# Substitutions in a minibinder against an archaeal glutaredoxin family protein

The target is a glutaredoxin family protein from a Candidatus Bathyarchaeota archaeon.

Target sequence: MGELITVRVEGERSEHGVFVFALSTCGWCKRTKEFLRENDVAFEYVDVDKCTMDEKREVGRILKERDVPLGFPVTIVDDEVVISGFKPDEFREALGL

Starting binder sequence: SYYRRELLRLAREVGKKLNTDIYFAIQDAINALGNAERLRREYKNALRTFKEQLKLAKSERERRFIRRIRKEFKRVVEEALNQ

Predicted structure:
């Protein structure tokens, strides 16, 4: 994630590192961002559809290394917990909400 | 819509195989639905991507998968362009 151009969203709940791979045109990606904002969670995201092809291939490599299929959203908590899709119960568990 | 759902299904199949180039070529076509000129452009771009990925494929199983996705992609997009 270090070389990707990301958007940082501030929030008072910043105890976890939260990163979202998204598509700007995806409804479930928008719902995930909304959920995090509503819960005052600090997070970063990238709209992968707006990335260069080299950046998209890097996202593919990142997901492949973690055995995650290409598909969005994908939320990574503390570089450890991977949540595919909009899953509020999994979000709450990972984030202590 | 029907065409969006069909292209999303294809993208999911490709995403499971982790073919990034084809995945995003299909996503570009999805984003072009509703604009015929843009969809024709993305269709041409996707066909080029399919051709390149067939050259890079490492097994006959992979080539058969890519050809099937291409066939279904062409059908869906050509139907959408005929609306």
């Amino acid at each position: 994630m270090g070389e990707l151009i990301t958007v940082r969203v501030e929030g008072e709940r910043s105890e976890h590192g939260v990163f979202v791979f998204a598509l700007s045109t995806c409804g479930w990606c928008k719902r995930t961002k909304e959920f995090l904002r509503e819960n005052d969670v600090a997070f970063e995201y990238v709209d992968v559809d707006k990335c260069t092809m080299d950046e998209k291939r890097e996202v593919g490599r990142i997901l492949k290394e973690r055995d995650v299929p290409l598909g969005f959203p994908v939320t990574i908590v503390d570089d450890e917990v991977v949540i595919s899709g909009f899953k509020p119960d999994e979000f709450r568990e990972a984030l202590g909400l | 819509s029907y065409y969006r759902r069909e292209l999303l299904r294809l993208a999911r199949e490709v995403g499971k195989k982790l073919n990034t180039d084809i995945y995003f070529a299909i996503q570009d076509a999805i984003n072009a639905l509703g604009n015929a000129e843009r969809l024709r452009r993305e269709y041409k771009n996707a066909l080029r991507t399919f051709k390149e990925q067939l050259k890079l494929a490492k097994s006959e199983r992979e080539r058969r998968f890519i050809r099937r996705i291409r066939k279904e992609f062409k059908r869906v997009v050509e139907e959408a362009l005929n609306q």

All structures and binding effects described here are computed predictions, and none is an experimental finding.

Round 1. The starting design is the first reference, and it receives D21E and Y23F in its second helix. Binder Asp21 forms a salt bridge with target Arg57, while binder Tyr23 lies against target Leu70 and Phe72. The pair is expected to hurt and is dropped. Glu21 keeps the salt bridge, and Phe23 keeps both neighbours and adds target Gly71, but binder Thr20 loses touch with Arg57. That loss or the missing tyrosine hydroxyl may be the cost, though the two substitutions cannot be separated.

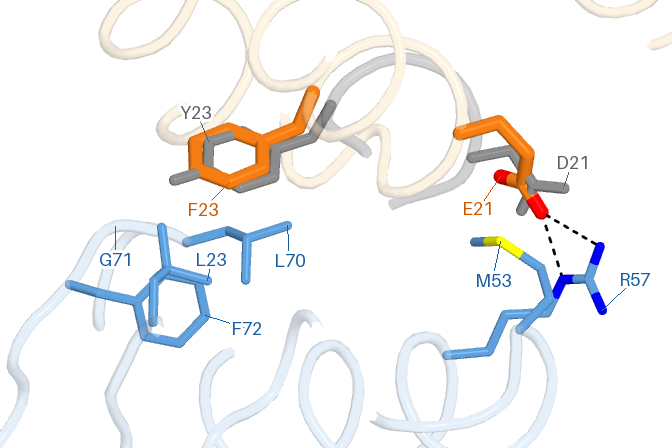
D21E and Y23F near target Arg57, Leu70 and Phe72, with old side chains in gray, new ones in orange and target residues in blue. Each close-up shows one of several predicted models, with close polar atoms joined by dashes; the text follows the consensus of the predictions, so the two can differ.

Round 2. D21E is now paired with T20V. Binder Thr20 rests against target Lys56, Arg57 and Leu70, next to the salt bridge made by Asp21. Predicted affinity is higher, and this variant becomes the reference. Val20 meets the same three residues, and Glu21 still pairs with Arg57. Valine resembles threonine in shape but has a methyl in place of the hydroxyl, which plausibly suits a surface formed by leucine and the hydrocarbon stems of lysine and arginine. The longer acid may also contribute.

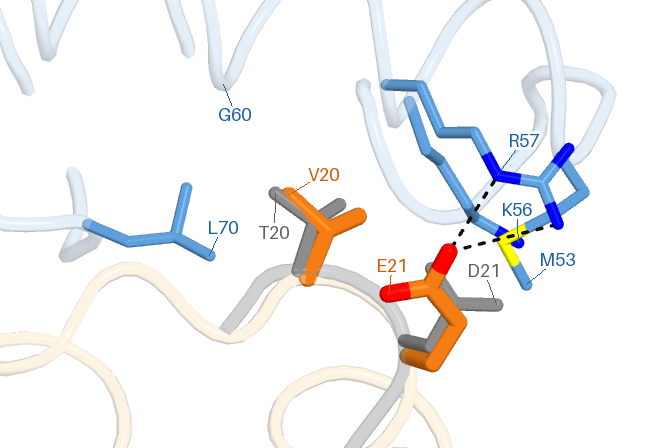
T20V and D21E beside target Lys56, Arg57 and Leu70.

Round 3. Q27R changes a glutamine of the binder's second helix that leans on target Leu23. The predicted effect is negative, so Gln27 stays. Arginine touches the same leucine, and the contacts do not explain the difference. One possibility is that a full charge is less welcome than a neutral amide beside a hydrophobic residue.

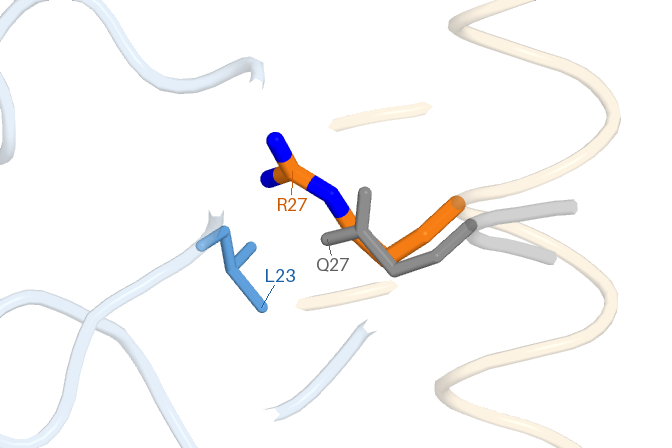
Q27R next to target Leu23.

Round 4. K16Y, in the first helix, is combined with Y23F. Binder Lys16 only grazes target Pro69, and binder Tyr23 sits on target Leu70 and Phe72. The variant is a poorer predicted binder and is set aside. Tyr16 now rests on Pro69, and Phe23 again adds target Gly71, so extra contact is no guarantee of improvement. Both variants carrying Y23F fare worse, which suggests a role for the hydroxyl without isolating it.

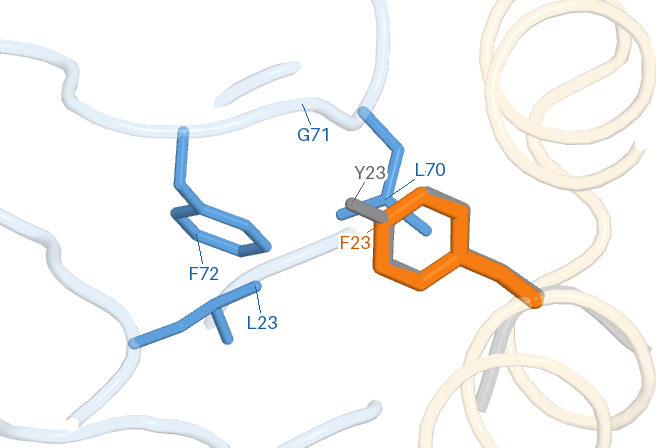
Y23F among target Leu23, Leu70, Gly71 and Phe72.

Round 5. F24L replaces a ring in the binder's second helix that nestles among target Leu23, Val48, Lys56 and Phe72. This is predicted to be strongly deleterious, and the reference stands. The variant cannot be placed reliably on the target, so there are no new contacts to read. Since leucine is also hydrophobic, the site probably needs the size and flat shape of phenylalanine as well as its nonpolar character.

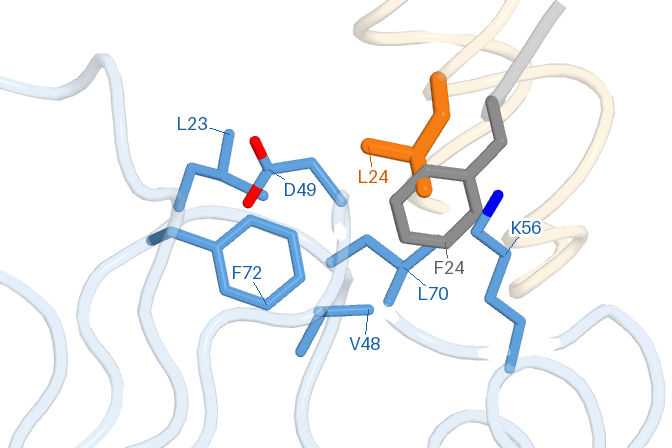
F24L surrounded by target Leu23, Val48, Lys56 and Phe72.

Round 6. Farther along the same helix, N31G removes a side chain that both touches target Thr25 and hydrogen bonds to it. Predicted affinity is lower, and Asn31 is retained. Glycine makes no lasting contact with the target. The lost hydrogen bond and packing are a likely cause, and glycine's flexibility may also weaken the helix.

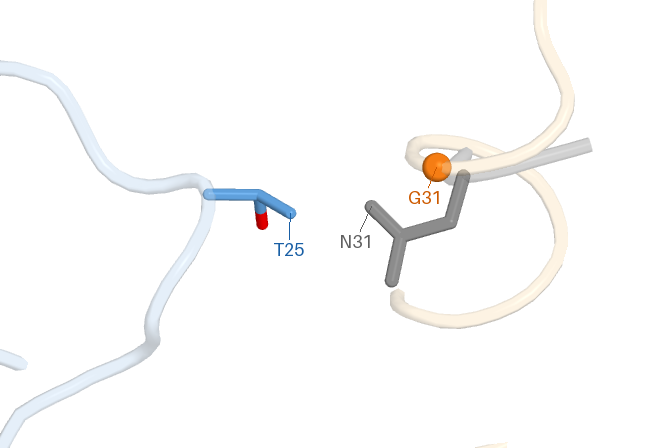
N31G opposite target Thr25.

Round 7. G15A and Y23W enlarge two binder residues. Gly15, in the first helix, shares a backbone-to-backbone hydrogen bond with target Leu70, and Tyr23 contacts that leucine and target Phe72. The predicted effect is strongly negative, and neither is kept. No dependable bound arrangement emerges. An added methyl could obstruct the close approach of the two backbones, or tryptophan could be too bulky for the tyrosine's place.

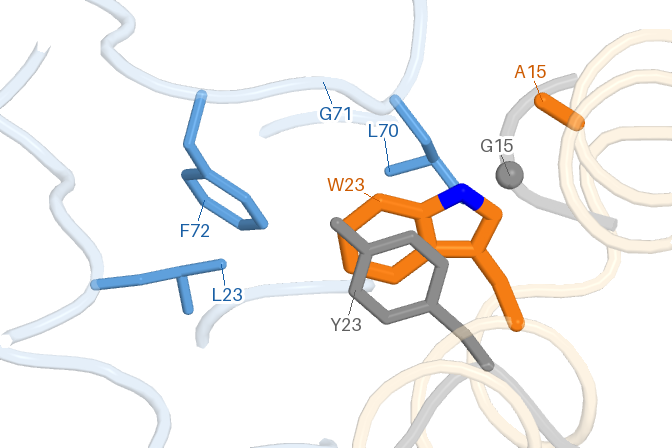
G15A and Y23W with target Leu70, Gly71 and Phe72.

Round 8. Y23V and F24L exchange the binder's adjacent rings for aliphatic side chains. Tyr23 covers target Leu70 and Phe72, while Phe24 reaches target Leu23, Val48, Lys56 and Phe72. The result is a far poorer predicted binder and is discarded. Its position on the target is uncertain. F24L alone already does comparable damage, so little can be learned here about valine at position 23.

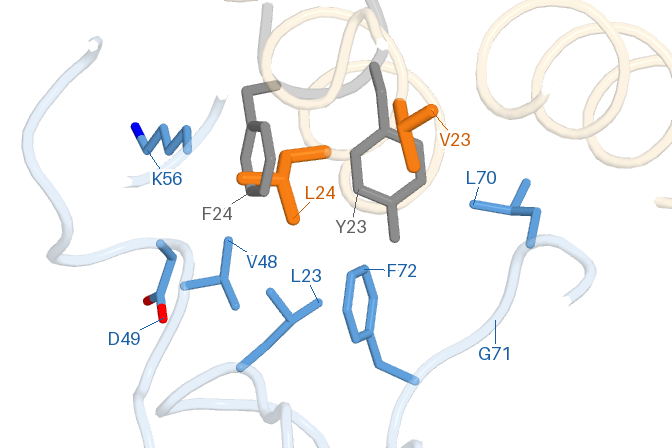
Y23V and F24L near target Val48, Lys56, Leu70 and Phe72.

Round 9. Y23T and F24K put polar side chains in place of the same two rings, both of which touch target Phe72. Predicted affinity falls steeply, leaving the reference unchanged. The complex has no well-defined structure. A likely reason is that much nonpolar packing disappears, while lysine brings a charge close to target Lys56 and the hydrophobic Val48.

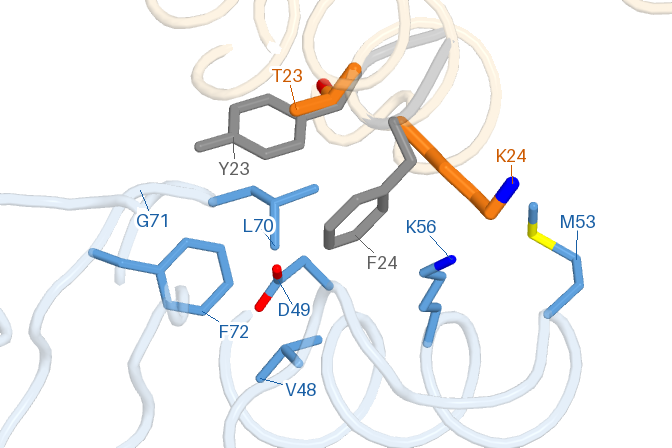
Y23T and F24K, laid onto the reference pose, with target Val48, Lys56, Leu70 and Phe72.

Round 10. L18Q alters the loop between the binder's first two helices, where Leu18 contacts target Lys64, Pro69 and Leu70. The substitution is expected to help and joins T20V and D21E in the reference. Gln18 still lies against Lys64 and, although it gives up the other two contacts, forms a hydrogen bond to the backbone of target Val68. Loops often leave backbone groups available for bonding, and satisfying one here seems to be worth more than the lost packing.

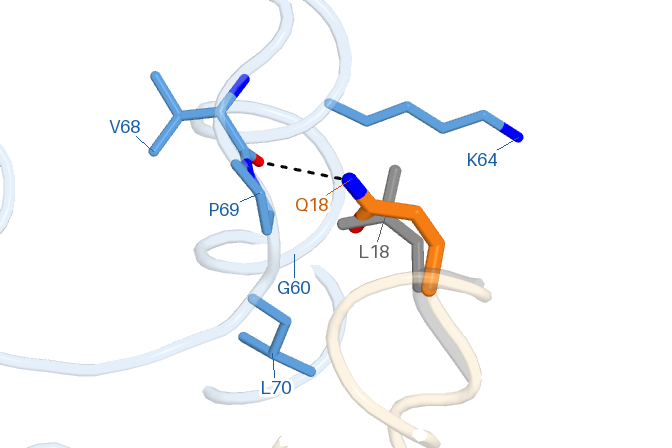
L18Q beside target Lys64, Val68, Pro69 and Leu70.

Round 11. E21V and F24M come next. Binder Glu21 pairs with target Arg57, and in this reference binder Phe24 touches target Val48, Lys56 and Phe72. Together they are expected to hurt badly, and both are dropped. The variant finds no trustworthy placement. Valine cannot form the salt bridge, and flexible methionine may be a poor stand-in for a rigid ring; either or both could be responsible.

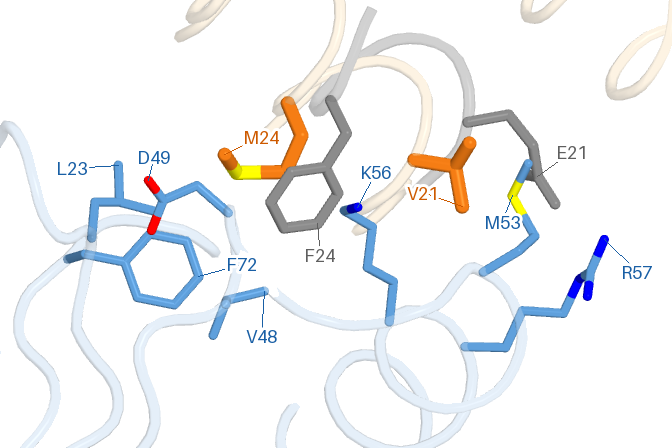
E21V and F24M with target Val48, Lys56, Arg57 and Phe72.

Round 12. E21D shortens the acid facing target Arg57, while F24L removes the ring lying among target Val48, Lys56 and Phe72. Predicted affinity is much lower, so the reference holds. Again the contacts cannot be read with any assurance. Aspartate makes the salt bridge in the starting design, whereas F24L is damaging by itself in round 5, making leucine the probable cause.

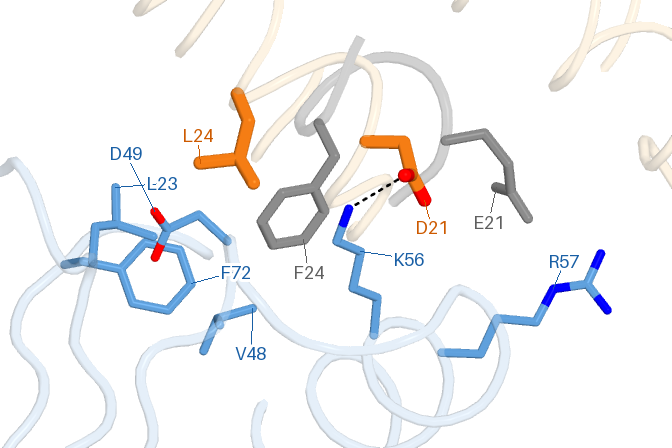
E21D and F24L near target Val48, Lys56, Arg57 and Phe72.

Round 13. F24E places an acid where the binder's ring meets target Val48, Lys56 and Phe72. The predicted effect is large and negative, and Phe24 remains. No convincing complex results. Glutamate could in principle pair with Lys56, but any such attraction apparently fails to repay the loss of the ring and the cost of taking a charge out of water.

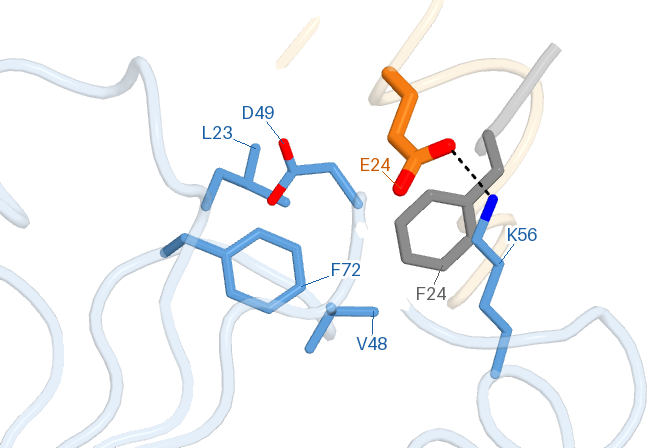
F24E among target Val48, Asp49, Lys56 and Phe72.

Round 14. Q18R is tried with F24P. Binder Gln18 touches target Lys64 and bonds to the Val68 backbone, while binder Phe24 rests on target Val48, Lys56 and Phe72. The combination is predicted to be highly deleterious and is not carried forward. The binding geometry is unresolved. Proline removes the ring and a backbone hydrogen bond donor within a helix, which could account for the result and mask any effect of arginine.

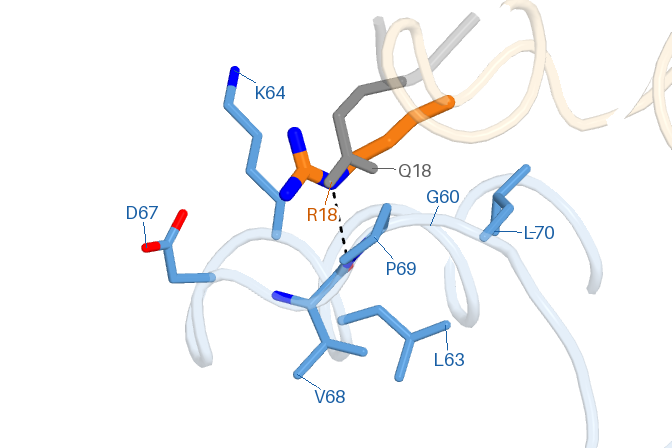
Q18R near target Lys64, Asp67, Val68 and Pro69.

Round 15. V20P and Y23K both fall in the binder's second helix. Val20 contacts target Lys56, Arg57 and Leu70, and Tyr23 here spans target Leu70, Gly71 and Phe72. This is a much poorer predicted binder than the reference, which is kept. It adopts no clear position on the target. Lysine offers a charge where there was a flat ring, and proline may reshape the start of the helix, but their shares are unknown.

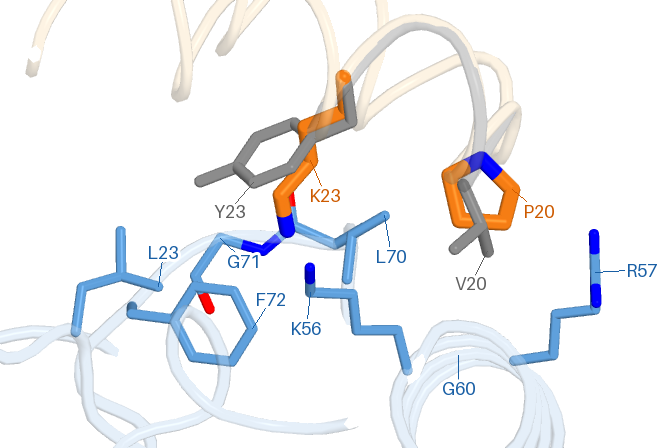
V20P and Y23K, laid onto the reference pose, with target Lys56, Arg57, Leu70 and Phe72.

Round 16. N19S changes a binder loop residue that just brushes target Leu70, and E21D shortens the partner of target Arg57. The pair is predicted to be about neutral, so the reference stays. Ser19 has no persistent target contact, and Asp21 preserves the salt bridge. Unless the two effects cancel, either acid serves at position 21. This indirectly suggests that valine matters more than glutamate in round 2.

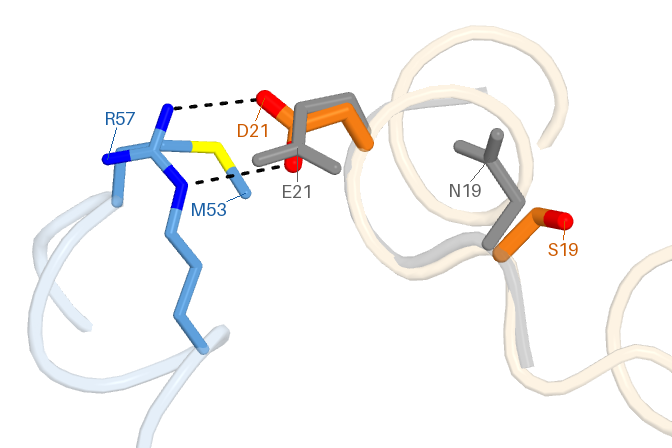
N19S and E21D with target Met53 and Arg57.

Round 17. F24H sets a different aromatic ring where the binder's phenylalanine touches target Val48, Lys56 and Phe72. Predicted affinity drops sharply, and the substitution is rejected. There is no reliable bound structure to inspect. Histidine is smaller and more polar than phenylalanine, so, taken with the leucine result, this suggests that the site needs bulk, flatness and hydrophobicity together.

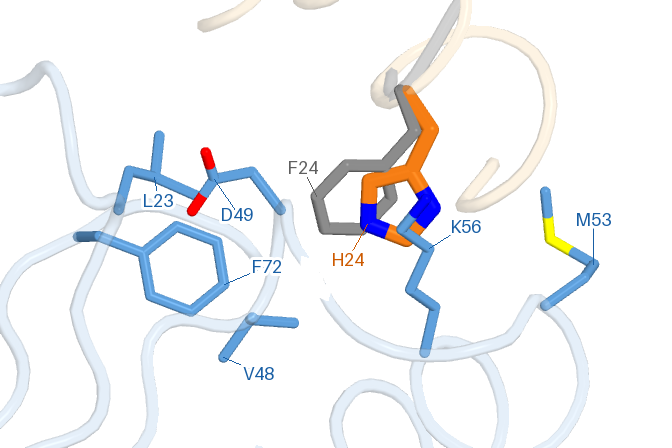
F24H, laid onto the reference pose, among target Leu23, Val48, Lys56 and Phe72.

Round 18. Q18Y is paired with K44E. Binder Gln18 contacts target Lys64 and bonds to the backbone of target Val68, whereas Lys44, in the binder's third helix, has no regular partner on the target. The variant is a better predicted binder and becomes the reference. Tyr18 retains both interactions and also lies against target Val68, Pro69 and Leu70, seemingly uniting the packing of leucine with the hydrogen bond of glutamine. Glu44 stays out of steady contact. Tyrosine is the more visible explanation, but an electrostatic or structural contribution from K44E cannot be excluded.

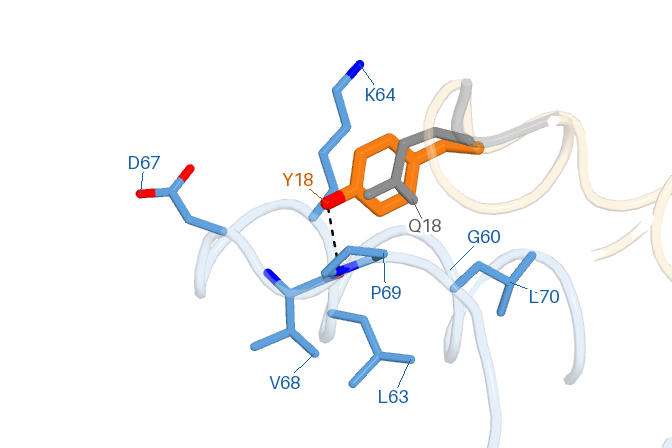
Q18Y alongside target Lys64, Val68, Pro69 and Leu70.

Round 19. K16Y is combined with Y23H. Binder Lys16 makes glancing contact with target Pro69, and binder Tyr23 rests on target Leu70 and Phe72. The pair is expected to hurt greatly and is dropped. How this variant would sit on the target is unclear. K16Y allows a defined complex alongside phenylalanine in round 4, so suspicion falls on the small, polar histidine, although the reference has changed since then.

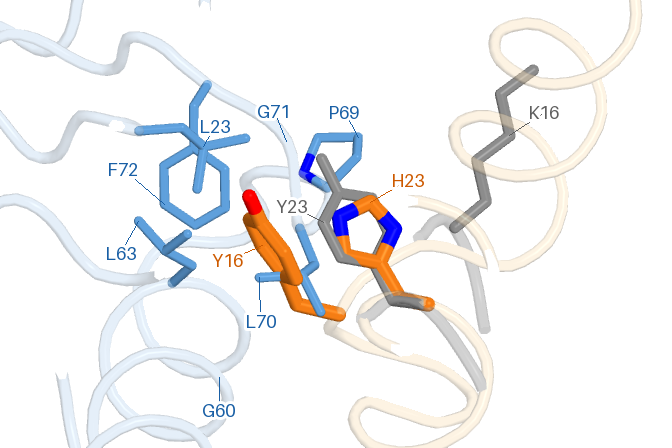
K16Y and Y23H, laid onto the reference pose, with target Pro69, Leu70 and Phe72.

The best design overall is the reference from round 18, which differs from the start by L18Y, T20V, D21E and K44E. It is a far better predicted binder than the starting design, and its interface is modelled with confidence.

Final binder sequence: SYYRRELLRLAREVGKKYNVEIYFAIQDAINALGNAERLRREYENALRTFKEQLKLAKSERERRFIRRIRKEFKRVVEEALNQ

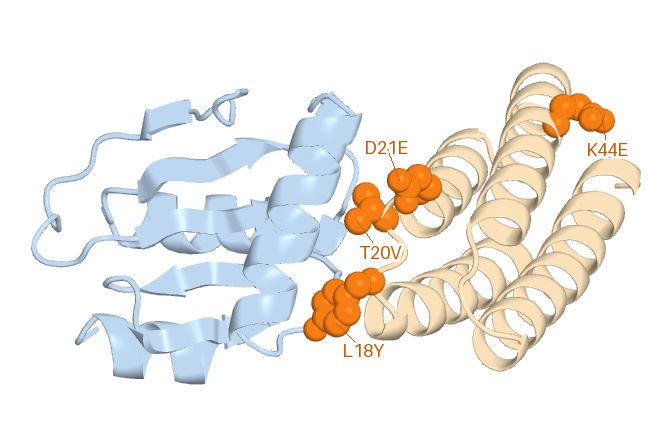
The whole final complex, with the target in pale blue, the binder in pale orange and side chains that differ from the start as orange spheres.

Against this target, the predictions favor an interface built around two neighbouring rings on the binder's second helix. Phe24, set among target Leu23, Val48, Lys56 and Phe72, is the clearest requirement, since every variant that replaces it has much lower predicted affinity. Tyrosine is favored at position 23, against target Leu70 and Phe72, although its replacements are only ever tested alongside another substitution.

Around these rings, the predictions favor a side chain at binder position 18 that both packs along the target loop and hydrogen bonds to its backbone at Val68, as tyrosine does. They also favor a compact nonpolar residue such as valine at position 20, and an acid of either length at position 21 facing target Arg57. Binder Gln27 is worth keeping against target Leu23, as is Asn31 for its hydrogen bond to target Thr25, and probably Gly15, whose backbone bonds to that of target Leu70. The changes to avoid are smaller, more polar or charged replacements for the two rings, arginine at position 27 and glycine at position 31.